Engineer: The target is a ribosomal protein eL8/eL30/eS12/Gadd45 domain-containing protein: MNLLGLATRARKTVSGTELVIGEIKKGKLKCIIIASDLAENSHKEVLAALNDRPIPVVDAFSADEISQAVGKRRKVLALTDQGFAKALLAKIKEGV

The starting minibinder is: MSEEAIEELFFYLNNLLDRLIKKGKNEKIFQYYKQKLIEVYFDYETAKEEKKKGIAKKILKLAKEILRVA

The two are predicted to dock like this:
């Protein structure tokens, strides 16, 4: 099961730390996913770039899970679709 | 219906709803259906195998509703 892969196949993701950070200002990011098994410096980069924007940040997926979903090595992913973001956040709250 | 067929149906309908919402005519009803479609499909993807058949029936019912209003 790969909810992030579904979003990627639907063309509703942006991946890579630099690209995701650059997209924050554009207002189209609905959820940011940071690998759960990476050092906190990835969190610091994203949090610094958010600058009080209310974009949800999620750390429920490992770097391997994120990388499998996008087909290349990535530690940061963002969803650009509210429907996918809302459904994903609900599933994380349920513990799946 | 196979898991592959249900997945193909999901992407077809999601793309259709995205296009209808972009056109701006009656976009509220299409936004409603898009949210429901994504939610039920995420239920399907995360459900235990024995529950998937029942959720697939919900997906097919929703697909019929979407096609009637598209």
């Amino acid at each position: 099961m790969n909810l992030l892969g579904l979003a990627t196949r639907a063309r509703k993701t942006v991946s890579g730390t630099e690209l995701v950070i650059g997209e924050i200002k554009k207002g189209k990011l609905k959820c940011i996913i940071i690998a759960s098994d990476l050092a906190e410096n990835s969190h610091k980069e994203v949090l610094a770039a958010l600058n009080d924007r209310p974009i949800p940040v999620v750390d429920a997926f490992s770097a391997d899970e994120i990388s499998q979903a996008v087909g290349k090595r990535r530690k940061v992913l963002a969803l650009t679709d509210q429907g996918f973001a809302k459904a994903l956040l609900a599933k994380i709250k349920e513990g799946v | 219906m196979s898991e592959e067929a249900i997945e193909e149906l999901f992407f077809y309908l999601n793309n259709l709803l995205d296009r209808l919402i972009k056109k701006g005519k009656n976009e509220k009803i299409f936004q409603y259906y898009k949210q429901k479609l994504i939610e039920v499909y995420f239920d399907y993807e995360t459900a235990k195998e024995e529950k998937k058949k029942g959720i697939a029936k919900k997906i097919l019912k929703l697909a019929k509703e979407i096609l009637r209003v598209a």

All structures and effects on binding here are computed rather than measured.

In the binder's first helix, E7 lies against target R9 and forms a salt bridge with it; in its second, E45 touches target L6. Does E7->W/E45->Y make a better or a worse binder?

Analyst: A far worse one, by prediction. W7 rests on target L6 and R9 without the salt bridge, while Y45 touches target N2 and L6 and makes a backbone hydrogen bond to N2. Binder F11 loses L6 and R9, and binder Y41 loses L6, so the new rings may displace useful contacts. The starting design remains the baseline.

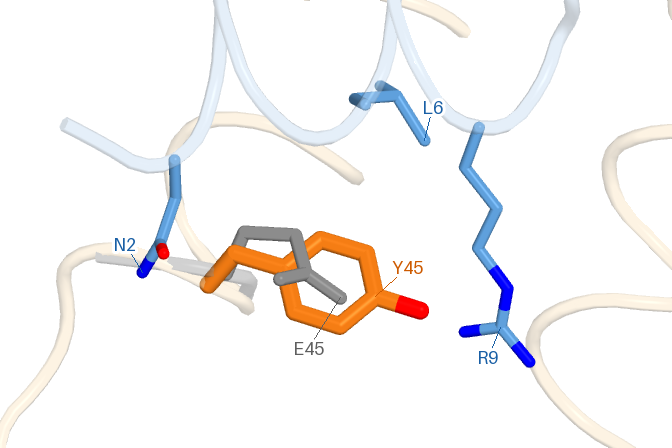
E45->Y near target N2, L6 and R9, with the old binder overlaid on the new pose, the old side chain gray, the new one orange and target residues blue. Dashes in these pictures mark polar contacts in a single prediction; the text follows the consensus of the predictions, so the two can differ.

Engineer: Binder K34 forms a salt bridge with target D81, close to the like-charged target K12, and binder D43 pairs with target K91. Is K34->G/D43->L a gain, a loss or a wash?

Analyst: A large predicted loss, with no reliable bound pose. Both salt bridges become impossible, and glycine may loosen the helix, but the mutations' effects can't be separated.

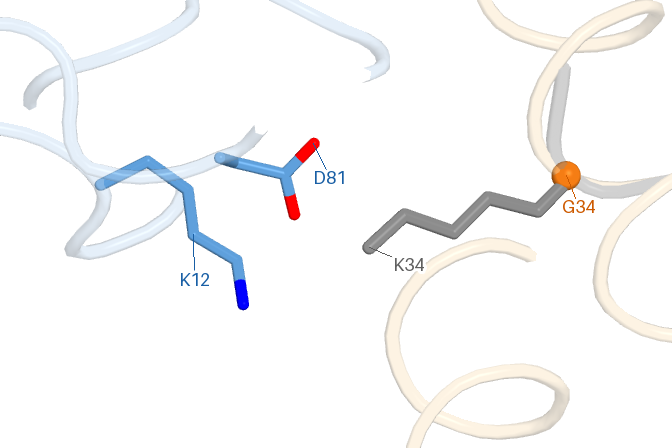
K34->G overlaid on the earlier design's pose, with target K12 and D81.

Engineer: Binder F42, on the second helix, nestles among target L3, F84, A87, L88 and K91. Should F42->Q go into affinity maturation?

Analyst: No; it is predicted to undermine binding severely. The mutant can't be placed on the target with confidence. A polar amide probably suits this largely hydrophobic patch poorly.

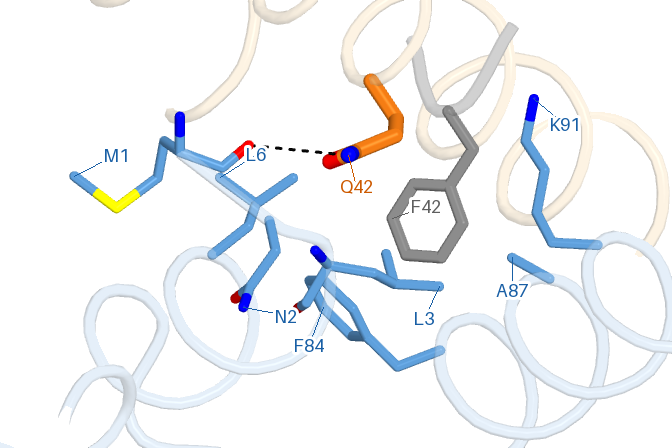
F42->Q with target residues including L3, F84, A87 and K91.

Engineer: What does F42->L, replacing the same ring with a hydrophobic chain, do to binding?

Analyst: It greatly impairs predicted binding. L42 touches target N2, L3 and L6, giving up F84, A87, L88 and K91. Other contacts shift too, with binder F10 moving from target F84 to L6. Being hydrophobic is apparently not enough here.

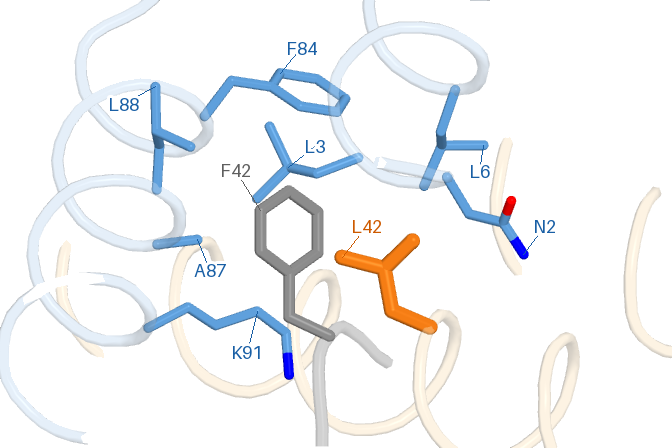
F42->L with target N2, L3, L6, F84, A87, L88 and K91.

Engineer: One turn beyond F42, binder T46 touches target M1, L3 and K91, and hydrogen-bonds to that lysine. Could F42->V/T46->I weaken the interaction?

Analyst: Yes, it is expected to weaken it sharply, and no dependable pose emerges. Isoleucine lacks the hydroxyl that threonine offers for hydrogen bonding, which may matter, though this pair alone can't assign blame.

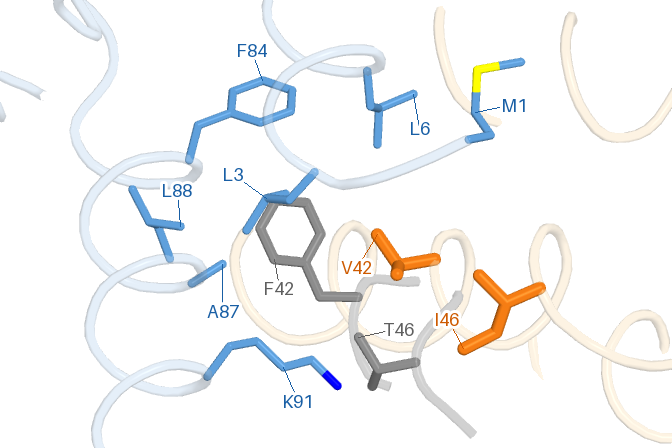
F42->V/T46->I with target residues including M1, L3, F84 and K91.

Engineer: Is binding enhanced by F42->W/D43->Q, which changes both the ring in the hydrophobic patch and the acid paired with target K91?

Analyst: No, predicted binding is much diminished, and the binder's placement is uncertain. Tryptophan may fit poorly, and neutral glutamine can't keep the salt bridge; either could contribute.

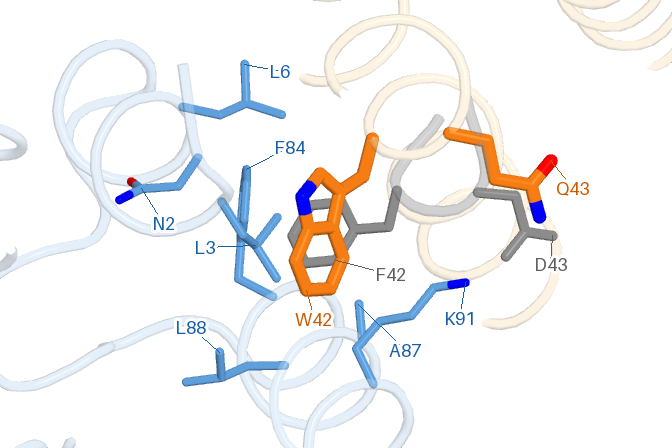
F42->W/D43->Q with target residues including L3, F84, L88 and K91.

Engineer: Binder E7 pairs with target R9, and binder Q35, on the second helix, leans on target K86. Is the binder better or worse with E7->A/Q35->L?

Analyst: Neither; predicted binding stays comparable, so the baseline stands. A7 has no lasting contact, while L35 touches target K86 and A87. Binder E45 takes up a salt bridge with R9, and binder F42 loses target F84 and A87. Gains and losses may cancel.

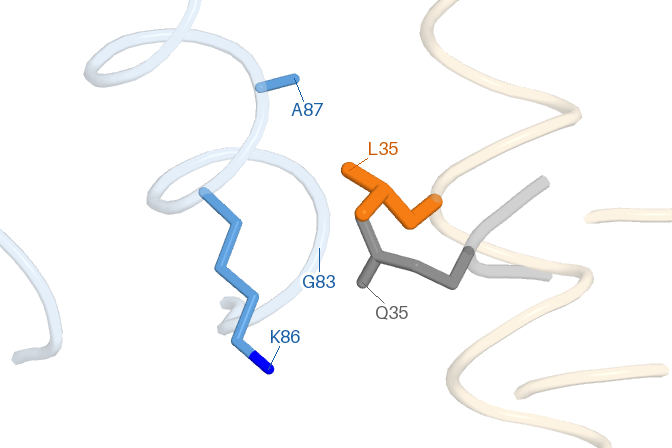
Q35->L with target G83, K86 and A87.

Engineer: Binder N14, on the first helix, rests against target F84. Changing it along with the partner of target R9 gives E7->D/N14->V: gain, loss or wash?

Analyst: A predicted wash, and neither mutation is kept. D7 only grazes R9, V14 just brushes target K12 and F84, and binder F11 loses target L6. The original contacts of E7 and N14 seem to contribute little.

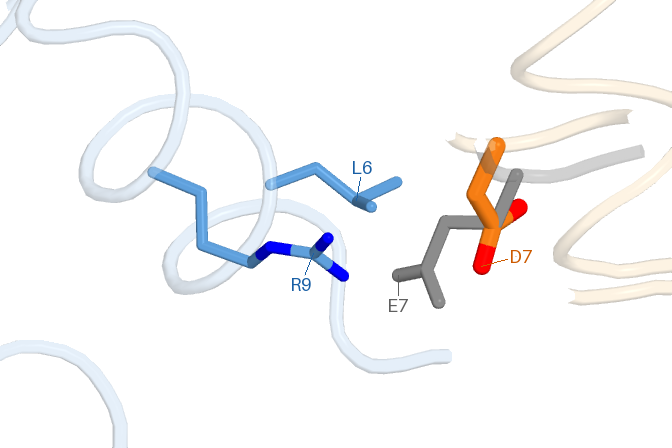
E7->D with target L6 and R9.

Engineer: Back at the binder's ring among target L3, F84 and their neighbors, should F42->H go forward?

Analyst: No; it is predicted to weaken binding. H42 touches target N2, L3 and K91 but not F84, A87 or L88, and binder T46 loses L3. A more polar ring may be a poorer match for this surface.

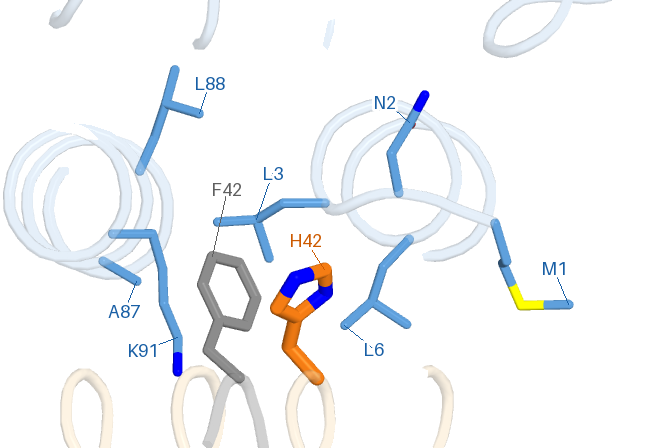
F42->H with target residues including N2, L3, L88 and K91.

Engineer: What does F42->V alone do at that same patch?

Analyst: It leaves predicted binding about unchanged, and the baseline keeps F42. V42 touches target L3 and K91, while binder Q35 and I38 gain target A87, perhaps compensating. So a ring isn't essential, though the contacts don't explain why valine is tolerated and leucine isn't. This also implicates T46->I in the earlier pair's loss, at least alongside valine.

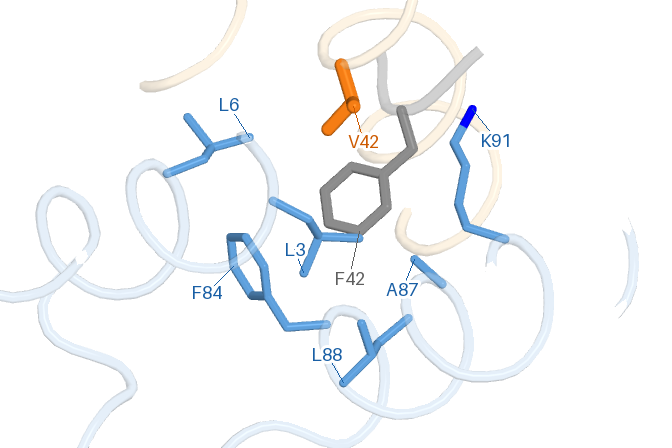
F42->V with target L3, L6, F84, A87, L88 and K91.

Engineer: Could D43->Y, replacing only the binder's salt-bridge partner for target K91, weaken the interaction?

Analyst: Yes, the predicted weakening is large, with no trustworthy pose. This mutation isolates position 43, and every mutant so far that removes its charge fares badly. The pairing with K91 probably helps anchor the binder.

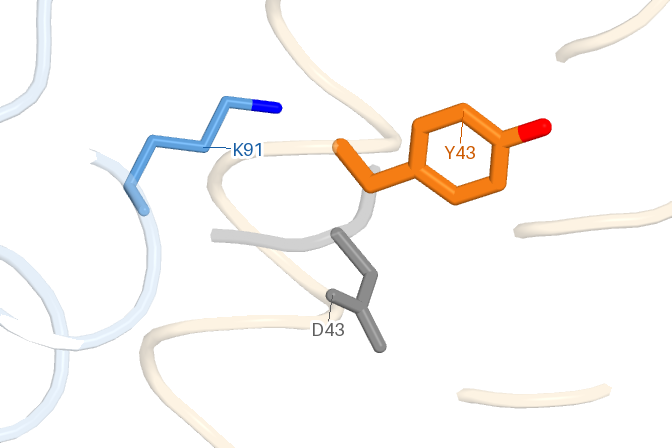
D43->Y with target K91.

Engineer: Binder E39, on the second helix, only skims target K86, while binder E7 has its salt bridge to target R9. Is binding enhanced by E7->S/E39->L?

Analyst: Yes, predicted binding is enhanced, and this becomes the baseline. S7 makes no stable contact, but L39 settles against target A87 and K91. Binder I38 gains target A87, binder K34 gains target G83, and binder F10 and F42 leave target F84. Leucine plausibly suits alanine's methyl group and the hydrocarbon stem of lysine, although neither mutation is tested alone.

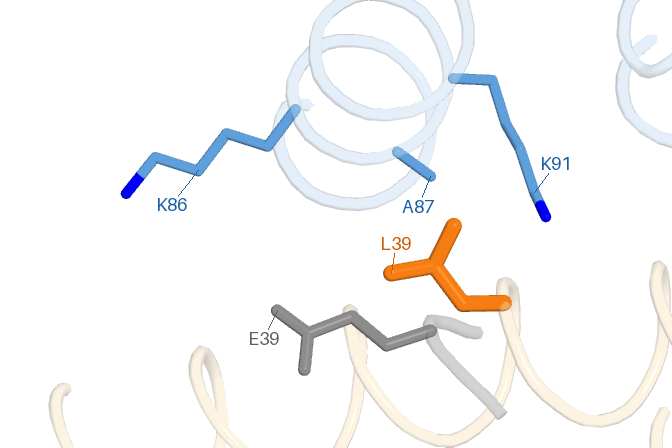
E39->L with target K86, A87 and K91.

Engineer: Binder L60, on the third helix, has no regular contact with the target. Does L60->I make the new baseline better or worse?

Analyst: Neither; modelled binding is comparable, and L60 stays. I60 doesn't engage the target either, which likely explains why this conservative swap matters little.

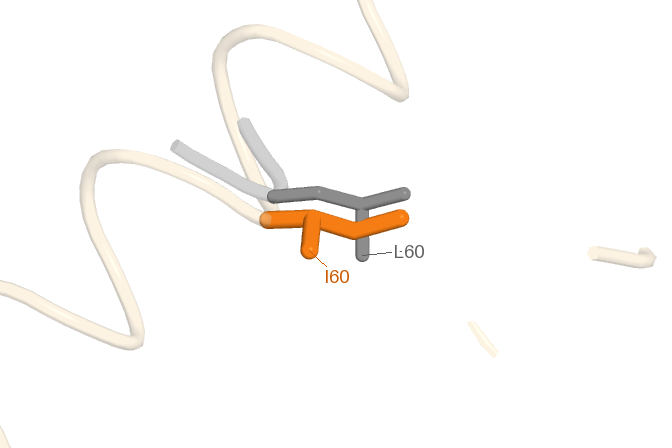
L60->I, with no target residue close enough to draw.

Engineer: In this baseline, binder F42 touches target N2, L3 and K91, and binder E45 forms a salt bridge with target R9. Is F42->W/E45->H a gain, a loss or a wash?

Analyst: A large predicted loss. W42 keeps those neighbors and adds target L6, while H45 touches target M1 instead of pairing with R9. The missing salt bridge, the bulkier ring or both may be responsible.

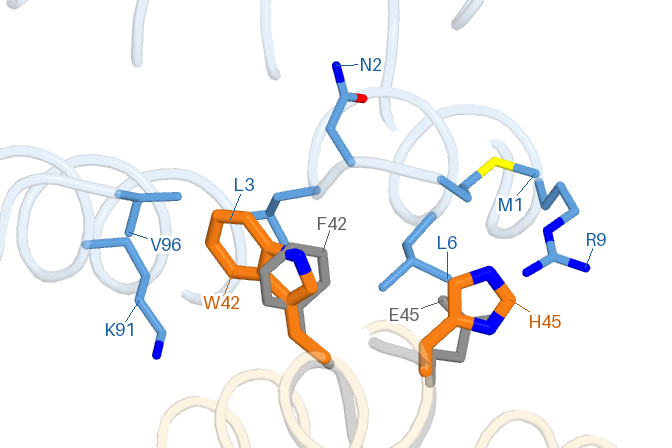
F42->W/E45->H with target residues including M1, N2, L3, L6, R9 and K91.

Engineer: Binder Q35 still lies against target K86. Should Q35->L by itself go into affinity maturation?

Analyst: Yes; it is predicted to boost binding and joins the baseline. L35 touches target K86 and A87, though binder K34 loses target G83. Sitting one turn from binder L39, it may extend a hydrophobic strip over A87. The same mutation brings no gain alongside E7->A in the starting design, so its benefit may depend on context.

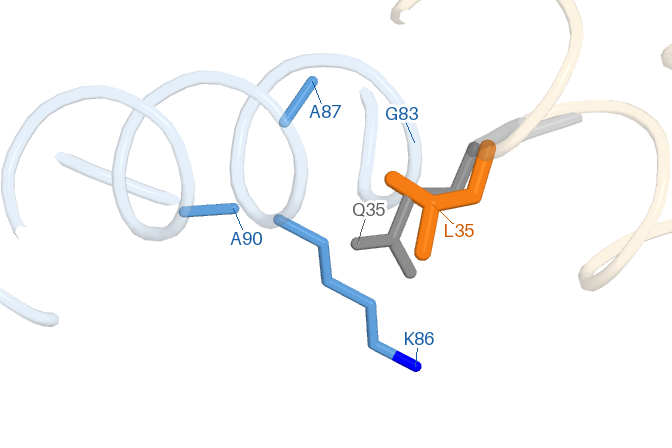
Q35->L with target G83, K86, A87 and A90.

Engineer: Binder K53, on the third helix, makes no sustained contact with the target. What does K53->P do?

Analyst: It leaves computed binding essentially unchanged and isn't kept. P53 also has no lasting contact. Proline often disrupts helices, but any disturbance here seems not to reach the interface.

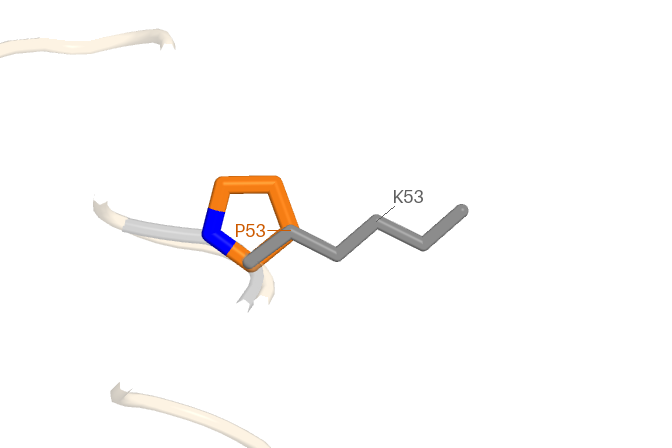
K53->P, with no target residue near enough to show.

Engineer: Which design comes out best overall?

Analyst: The one carrying E7->S/Q35->L/E39->L, which has a confidently modelled interface and is predicted to bind far better than the start: MSEEAISELFFYLNNLLDRLIKKGKNEKIFQYYKLKLILVYFDYETAKEEKKKGIAKKILKLAKEILRVA

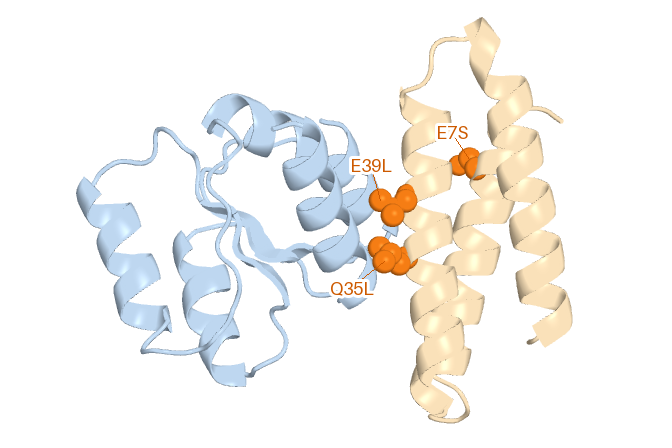
The whole final complex, with the target pale blue, the binder pale orange and the side chains changed by E7->S/Q35->L/E39->L as orange spheres.

Engineer: What does this target want from a binder?

Analyst: The predictions favor a hydrophobic face on the binder's second helix. Its aliphatic L35, I38 and L39 surround target A87 and between them reach G83, F84, K86 and K91. The binder's aromatic F10 and Y41 cover target L6, F11 covers target R9 and A10, and F42 meets target N2, L3 and K91.

Around that face they favor complementary charges: binder D43 with target K91, which has the clearest support, then binder K34 with target D81, binder E45 with target R9, and the untested binder D18 with target K12. Binder position 7 can be small and needs no salt bridge.

At binder position 42 they favor phenylalanine, tolerate valine, and count against glutamine, histidine and leucine. They also argue for keeping T46 and the charge of D43. Adding bulky rings at 7, 42 or 45 looks best avoided, though that evidence comes only from paired mutations.